# Design review: a minibinder against a Campylobacter tetratricopeptide repeat protein

Target, a tetratricopeptide repeat protein from Campylobacter: MVKFTLVGYLLGCANLGSLYEQGLGVKKDAQKAGEIWRKACEAKDGMSCFNLGTLYYNAMLGEKDVANAKNYLQKACAYGWNDGCEAAEAIEKAVKR

Starting binder: QQQQQLQQLMAMAEMMAQEMMNRMRRNDDDDDDDDDSKIYKFLERGKFKEIKMFLKKLKKLLQ

The predicted pose of the binder on its target:
Amino acid sequence: MVKFTLVGYLLGCANLGSLYEQGLGVKKDAQKAGEIWRKACEAKDGMSCFNLGTLYYNAMLGEKDVANAKNYLQKACAYGWNDGCEAAEAIEKAVKR
Amino acid sequence: QQQQQLQQLMAMAEMMAQEMMNRMRRNDDDDDDDDDSKIYKFLERGKFKEIKMFLKKLKKLLQ
């Protein structure tokens, strides 16, 4: 039964992934959230790119992956999600130190 | 029904937004930020913006 999937299409992939990430009305499943956001990020959804970057930085898909986190946050920036610009820049400055 | 599902989603998203706001207030009280703390603040702020937009969309669908 995918009734929340239908509602998710109305609200967008970023929000649908957040339902799985938090287990809101569906089983909590960070891997599923990551799959949803990766596909949406490939389709240039900046919010989804941002959310995927947070999963990598917060180690929600395994070990913390700062390189992937920065990469997806930069894509979020490029696709118009400004918070991705600021987060990626902060990571870059931290790595240079 | 779709409206009941949307009302449940809105209630859950409101809980998430409140928890995020509470965390951001605690983080603002920190005098000294290391690099990780600064990065987590930017990530949390951006996620909070996404949740606020999510709530706005849900409210429109329920009206």
């Amino acid at each position: 039964m995918v009734k929340f999937t239908l509602v998710g299409y109305l609200l967008g992939c970023a929000n649908l992934g957040s339902l799985y990430e938090q287990g809101l009305g569906v089983k909590k499943d960070a891997q599923k959230a990551g799959e949803i956001w990766r596909k949406a990020c490939e389709a240039k959804d900046g919010m989804s790119c941002f959310n995927l970057g947070t999963l990598y930085y917060n180690a929600m898909l395994g070990e913390k992956d700062v390189a992937n986190a920065k990469n997806y946050l930069q894509k979020a920036c490029a696709y118009g999600w400004n918070d991705g610009c600021e987060a990626a820049e902060a990571i870059e400055k931290a790595v240079k130190r | 029904q779709q409206q009941q599902q949307l009302q449940q989603l809105m209630a859950m998203a409101e809980m998430m937004a409140q928890e995020m706001m509470n965390r951001m207030r605690r983080n603002d009280d920190d005098d000294d930020d290391d690099d990780d703390s600064k990065i987590y603040k930017f990530l949390e702020r951006g996620k909070f913006k996404e949740i606020k937009m999510f709530l706005k969309k849900l409210k429109k669908l329920l009206q």

All structures and binding effects described here were predicted by computation, and none was measured.

## Hydrophobic contacts on both binder helices

For the Phe54Leu variant, binding was expected to be stronger than the starting design's. On the binder's second helix, leucine kept phenylalanine's contacts with target Leu11 and Asn15 but gave up Leu19. Binder Glu50 gained hydrogen bonds to target Asn15 and Asn51, so replacing the ring may have let the helix settle better. The substitution was carried forward.

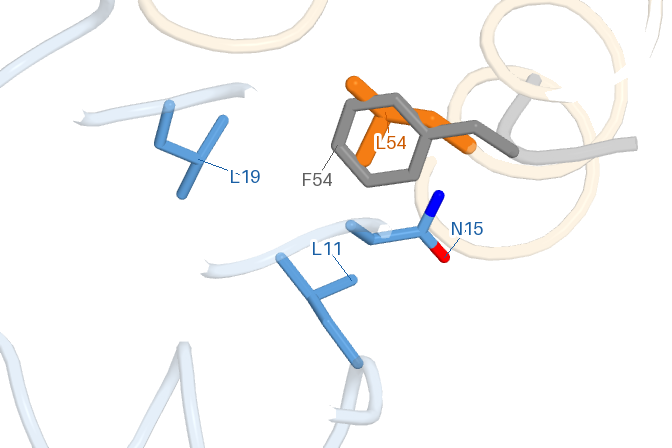
Phe54Leu, with the old side chain gray, the new one orange, and target Leu11, Asn15 and Leu19 blue. Throughout, dashed lines are the polar contacts of just the one model drawn; the text counts only contacts that most of the models share.

After Leu43Phe, predicted binding remained comparable to that of the best design so far. The ring still met target Thr54, Tyr57 and Leu73 and traded Phe50 for Ala87, suggesting room for either hydrophobic side chain. Leucine was retained.

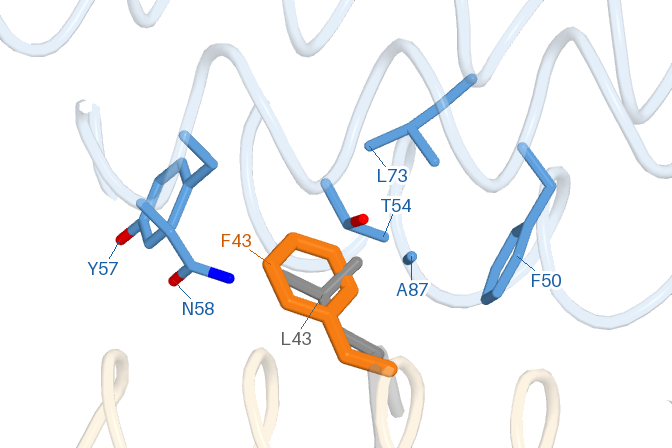
Leu43Phe among target Phe50, Thr54, Tyr57, Leu73 and Ala87.

The Leu9Arg variant was predicted to lose much of its affinity. On the binder's first helix, leucine had rested against target Phe4, Leu19 and Leu24. Arginine kept only the Leu19 packing, and its hydrogen bond to the Leu24 backbone probably could not repay placing a charge in this nonpolar patch.

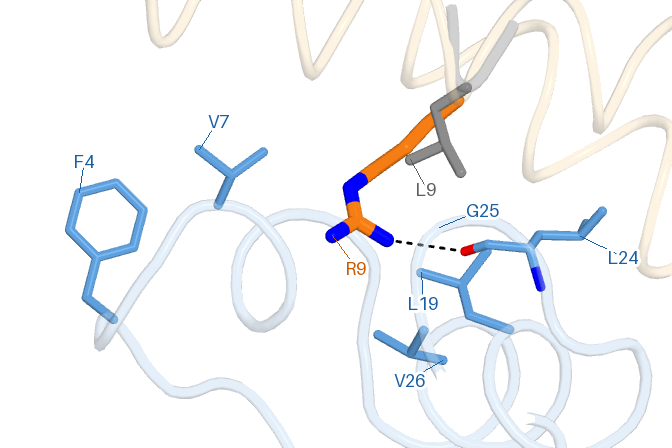
Leu9Arg beside target Phe4, Leu19 and Leu24.

## Along the second helix

When introduced together, Met20Leu + Phe42Ile + Leu54Met had no clear effect on modelled binding and were not kept. Binder position 20 made no lasting target contact in either form. Ile42 lost the ring's contact with target Ala90, while Met54 reached target Leu19, so a loss and a gain may have cancelled.

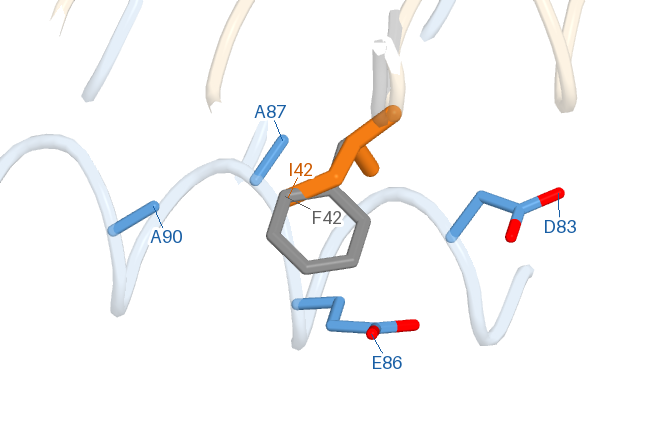
Phe42Ile beside target Glu86, Ala87 and Ala90.

With Ile39Val + Glu50Gly + Met53Ile, computed affinity stayed about level, and the set was not adopted. Binder Val39 still met target Tyr57, Ala90 and Ile91, and Ile53 still met target Met47 and Trp81. Glycine gave up glutamate's hydrogen bonds to target Asn15, Ser18 and Asn51, which suggested that they were dispensable or compensated elsewhere.

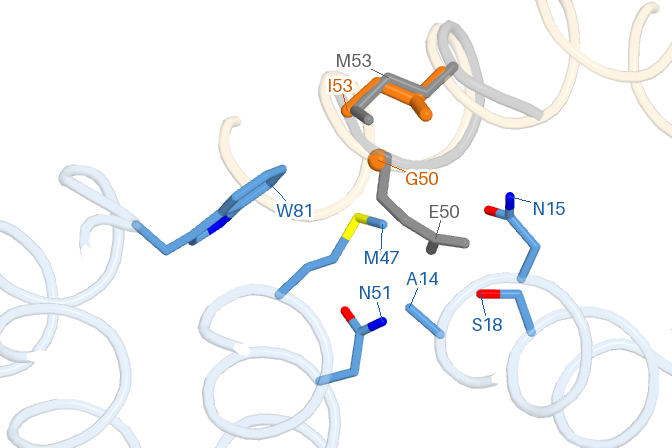
Glu50Gly + Met53Ile near target Asn15, Ser18, Met47 and Trp81.

In the model, Glu50Lys + Leu54Ile + Lys57Tyr appeared to leave the binder far worse at binding. All three original residues had contacted target Asn15, and binder Lys57 had also hydrogen-bonded to the target Leu11 backbone. The variant could not be placed reliably, so the charge reversal at position 50 was only one suspect.

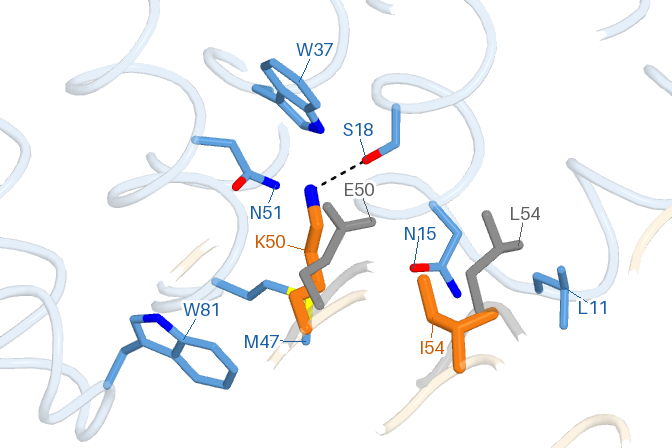
Glu50Lys + Leu54Ile near target Leu11, Asn15, Met47 and Asn51.

## The nonpolar patches around target Leu19 and Tyr57

For the Leu9Trp variant, binding was expected to be weaker than that of the best design so far. Tryptophan reached target Val7, Leu11 and Gly25 and hydrogen-bonded to the Leu24 backbone. Like arginine, however, it lost leucine's packing against target Phe4 and Leu24, suggesting that fit mattered more than bulk.

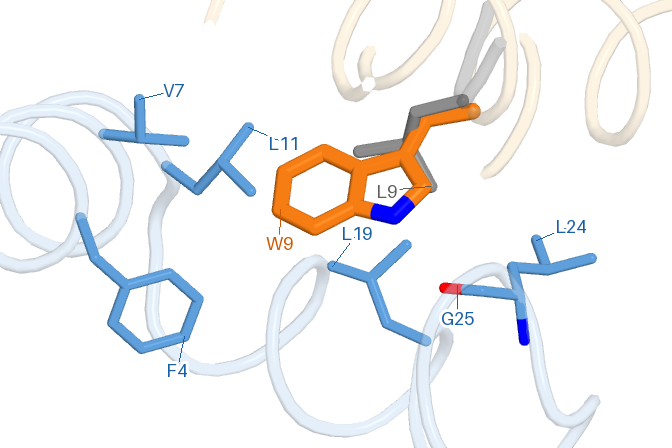
Leu9Trp among target Phe4, Val7, Leu11 and Leu24.

After Ile39Asp + Leu43Ala + Leu58His, predicted binding deteriorated sharply, with no dependable bound arrangement. Binder Ile39 and Leu43 had both leaned on target Tyr57 and its nonpolar neighbours, whereas Leu58 had only grazed target Leu11. Adding charge and removing bulk around Tyr57 probably hurt, though no substitution was isolated.

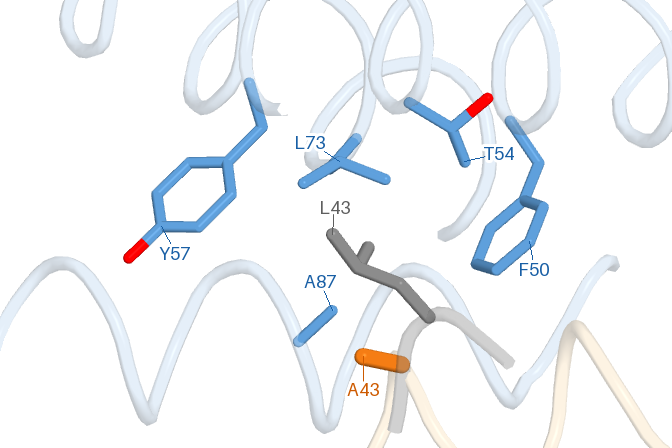
Leu43Ala, laid onto the earlier design's pose, with target Phe50, Thr54, Tyr57 and Leu73.

## The charged and polar contacts

The Phe42Lys + Lys47Leu + Lys49Arg variant was predicted to lose affinity. Binder Lys42 kept phenylalanine's partners, and Arg49 preserved the salt bridge to target Asp83. Leu47 touched target Phe50 but forfeited a hydrogen bond to Ser18 and a salt bridge to Glu21, a plausible but unproven cause.

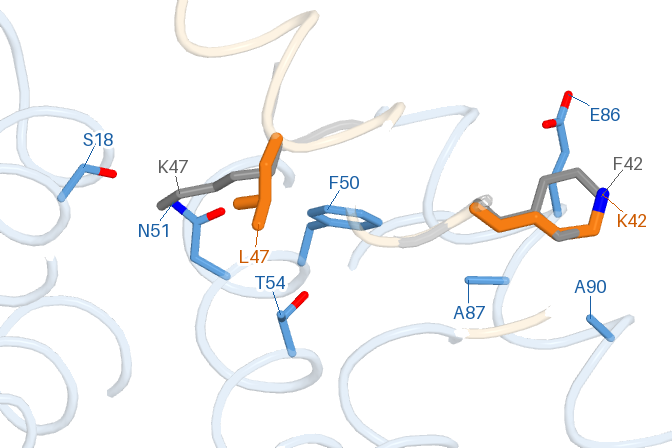
Phe42Lys + Lys47Leu with target Ser18, Phe50, Glu86 and Ala90.

When introduced together, Asp35Asn + Asp36Leu + Leu54Val severely impaired modelled binding and left the binder's position uncertain. The two aspartates had formed salt bridges with target Arg97 and Lys64, respectively, which neutral replacements could not supply. The shorter valine may also have fitted target Leu11 less well.

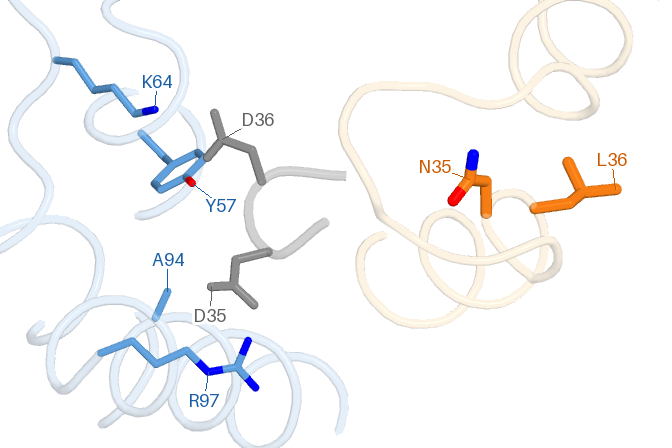
Asp35Asn + Asp36Leu, laid onto the earlier design's pose, with target Tyr57, Lys64 and Arg97.

With Met16Asn + Asp36Asn + Glu50Arg, computed affinity decreased. Binder Asn16 hydrogen-bonded to target Gln22 but lost Leu24, while Asn36 lost the salt bridge to target Lys64 and the hydrogen bond to Tyr57. Binder Arg50 formed a salt bridge with target Glu21, which apparently did not offset the losses.

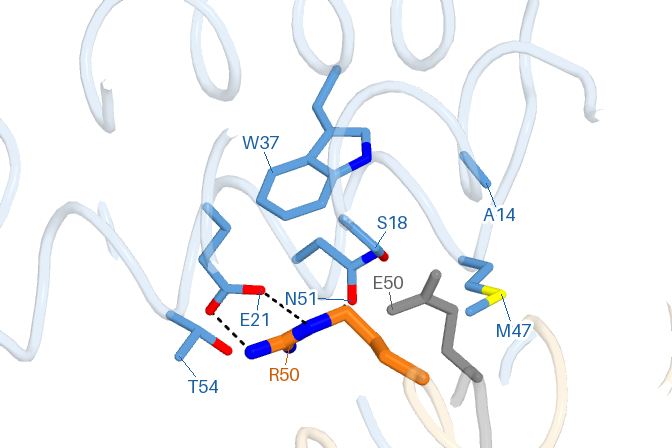
Glu50Arg among target Glu21, Trp37, Met47 and Asn51.

In the model, Phe42Pro + Arg45Lys + Leu61Ile appeared to make binding far poorer, and no trustworthy complex emerged. Proline may have distorted the binder helix where it faced target Glu86, Ala87 and Ala90. Binder Arg45 had bridged to target Asp83 and Glu86, and Leu61 had met target Leu10, so either conservative substitution could also have contributed.

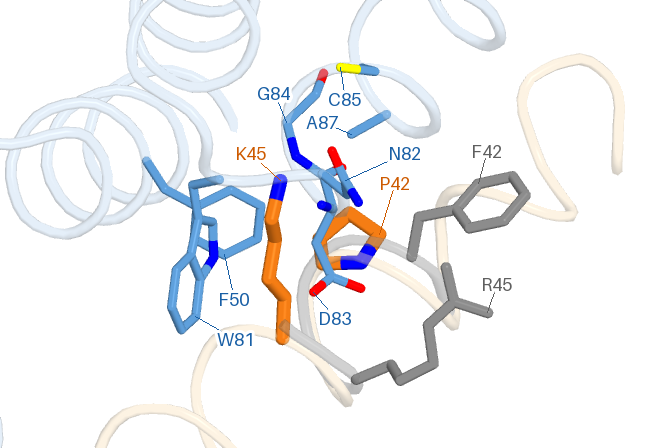
Phe42Pro + Arg45Lys, laid onto the earlier design's pose, with target Trp81, Asp83 and Ala87.

For the Arg45Asn variant, binding was expected to be far weaker than that of the best design so far. This substitution alone left the binder without a reliable placement. Short, neutral asparagine could not reproduce arginine's salt bridges to target Asp83 and Glu86, suggesting that this acidic pair needed a long, positive partner.

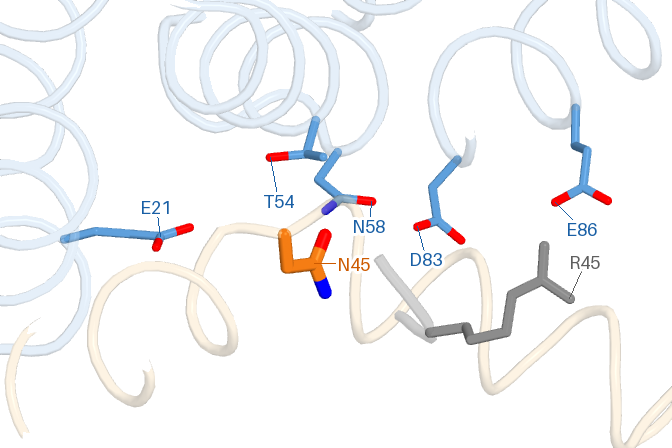
Arg45Asn, laid onto the earlier design's pose, with target Asp83 and Glu86.

After Asp36Glu, predicted binding remained comparable, and aspartate stayed. Glutamate kept the salt bridge to target Lys64 but lost the hydrogen bond to Tyr57, so the charge seemed to matter more than that bond.

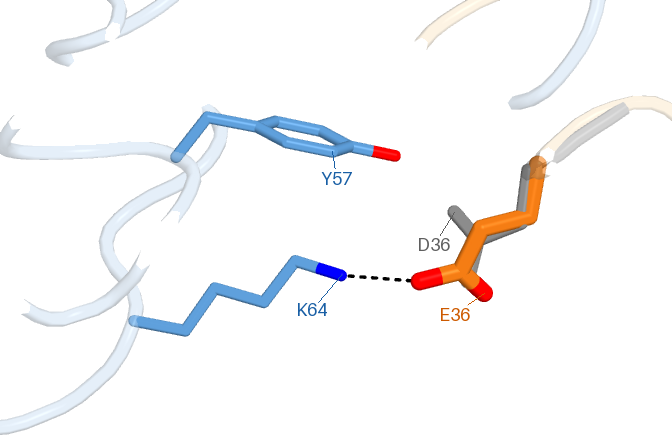
Asp36Glu beside target Tyr57 and Lys64.

## The surface around target Ser18, Gln22 and Met47

The Met16Arg + Phe42Ile + Glu50Gln variant was predicted to gain affinity, and all three substitutions were carried forward. Binder Arg16 gave up target Leu24 but hydrogen-bonded to the Gln22 side chain and backbone, while binder Ile42 again lost target Ala90. Binder Gln50 left target Asn15 and Ser18, kept its bond to Asn51, and added Trp81 packing and a hydrogen bond to the Met47 backbone. An amide can donate hydrogen bonds where a carboxylate cannot, which may have suited this site, though no substitution could be credited alone.

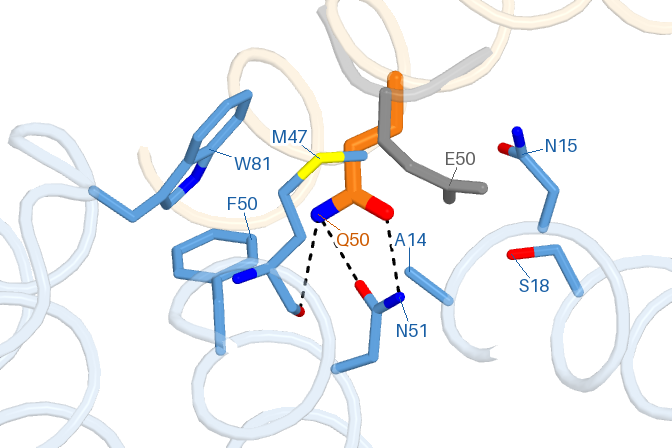
Glu50Gln among target Asn15, Ser18, Met47, Asn51 and Trp81.

When introduced into that design, Ala13Val + Ile51Tyr + Leu54Met improved modelled binding and were kept. Binder position 13 still only brushed the target. Tyr51 lay against target Ser18, where isoleucine had merely grazed Gln22, and Met54 added target Leu19. Leu54Met had also appeared in a variant with no predicted gain, so the credit belonged to the combination.

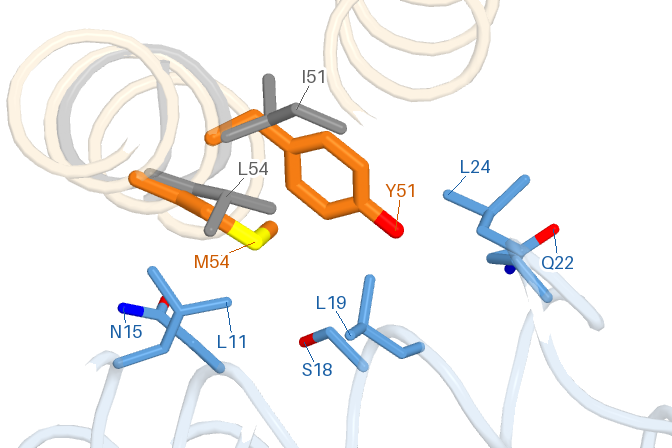
Ile51Tyr + Leu54Met with target Leu11, Asn15, Ser18 and Leu19.

## The whole interface

That variant was the best overall and was predicted to bind far better than the start, from which it differed by Ala13Val + Met16Arg + Phe42Ile + Glu50Gln + Ile51Tyr + Phe54Met.

Final binder: QQQQQLQQLMAMVEMRAQEMMNRMRRNDDDDDDDDDSKIYKILERGKFKQYKMMLKKLKKLLQ

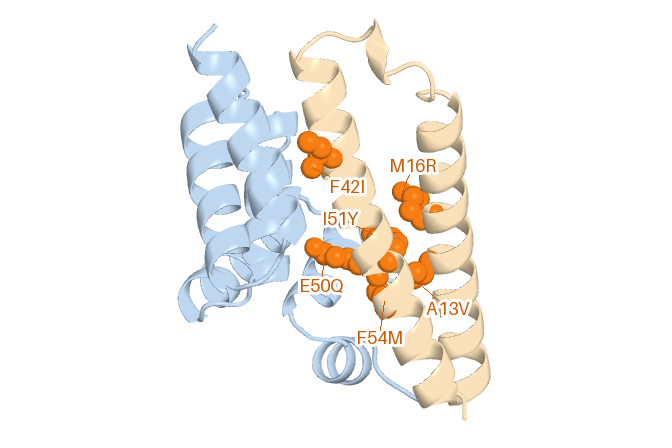
The final complex, with the target pale blue, the binder pale orange, and side chains that differ from the start as orange spheres.

The predictions favored hydrophobic side chains that fitted their patches: leucine at binder position 9 against target Phe4, Leu19 and Leu24, isoleucine or valine at 39, and leucine or phenylalanine at 43, both beside target Tyr57. At binder position 54, leucine outperformed phenylalanine, and methionine served in the best combination.

They also favored matched charges: binder Arg45 facing target Asp83 and Glu86, positive residues at 47 and 49 facing target Glu21 and Asp83, and acids at 35 and 36 facing target Arg97 and Lys64. Of these, only positions 36 and 45 were varied alone. Binder Arg16, Gln50 and Tyr51 were likewise supported only in combinations.

The predictions disfavored arginine or tryptophan at binder position 9 and asparagine at 45. Less directly, they argued against proline at 42, added charge at 39, lost bulk at 43, and neutral residues at 35, 36 or 47.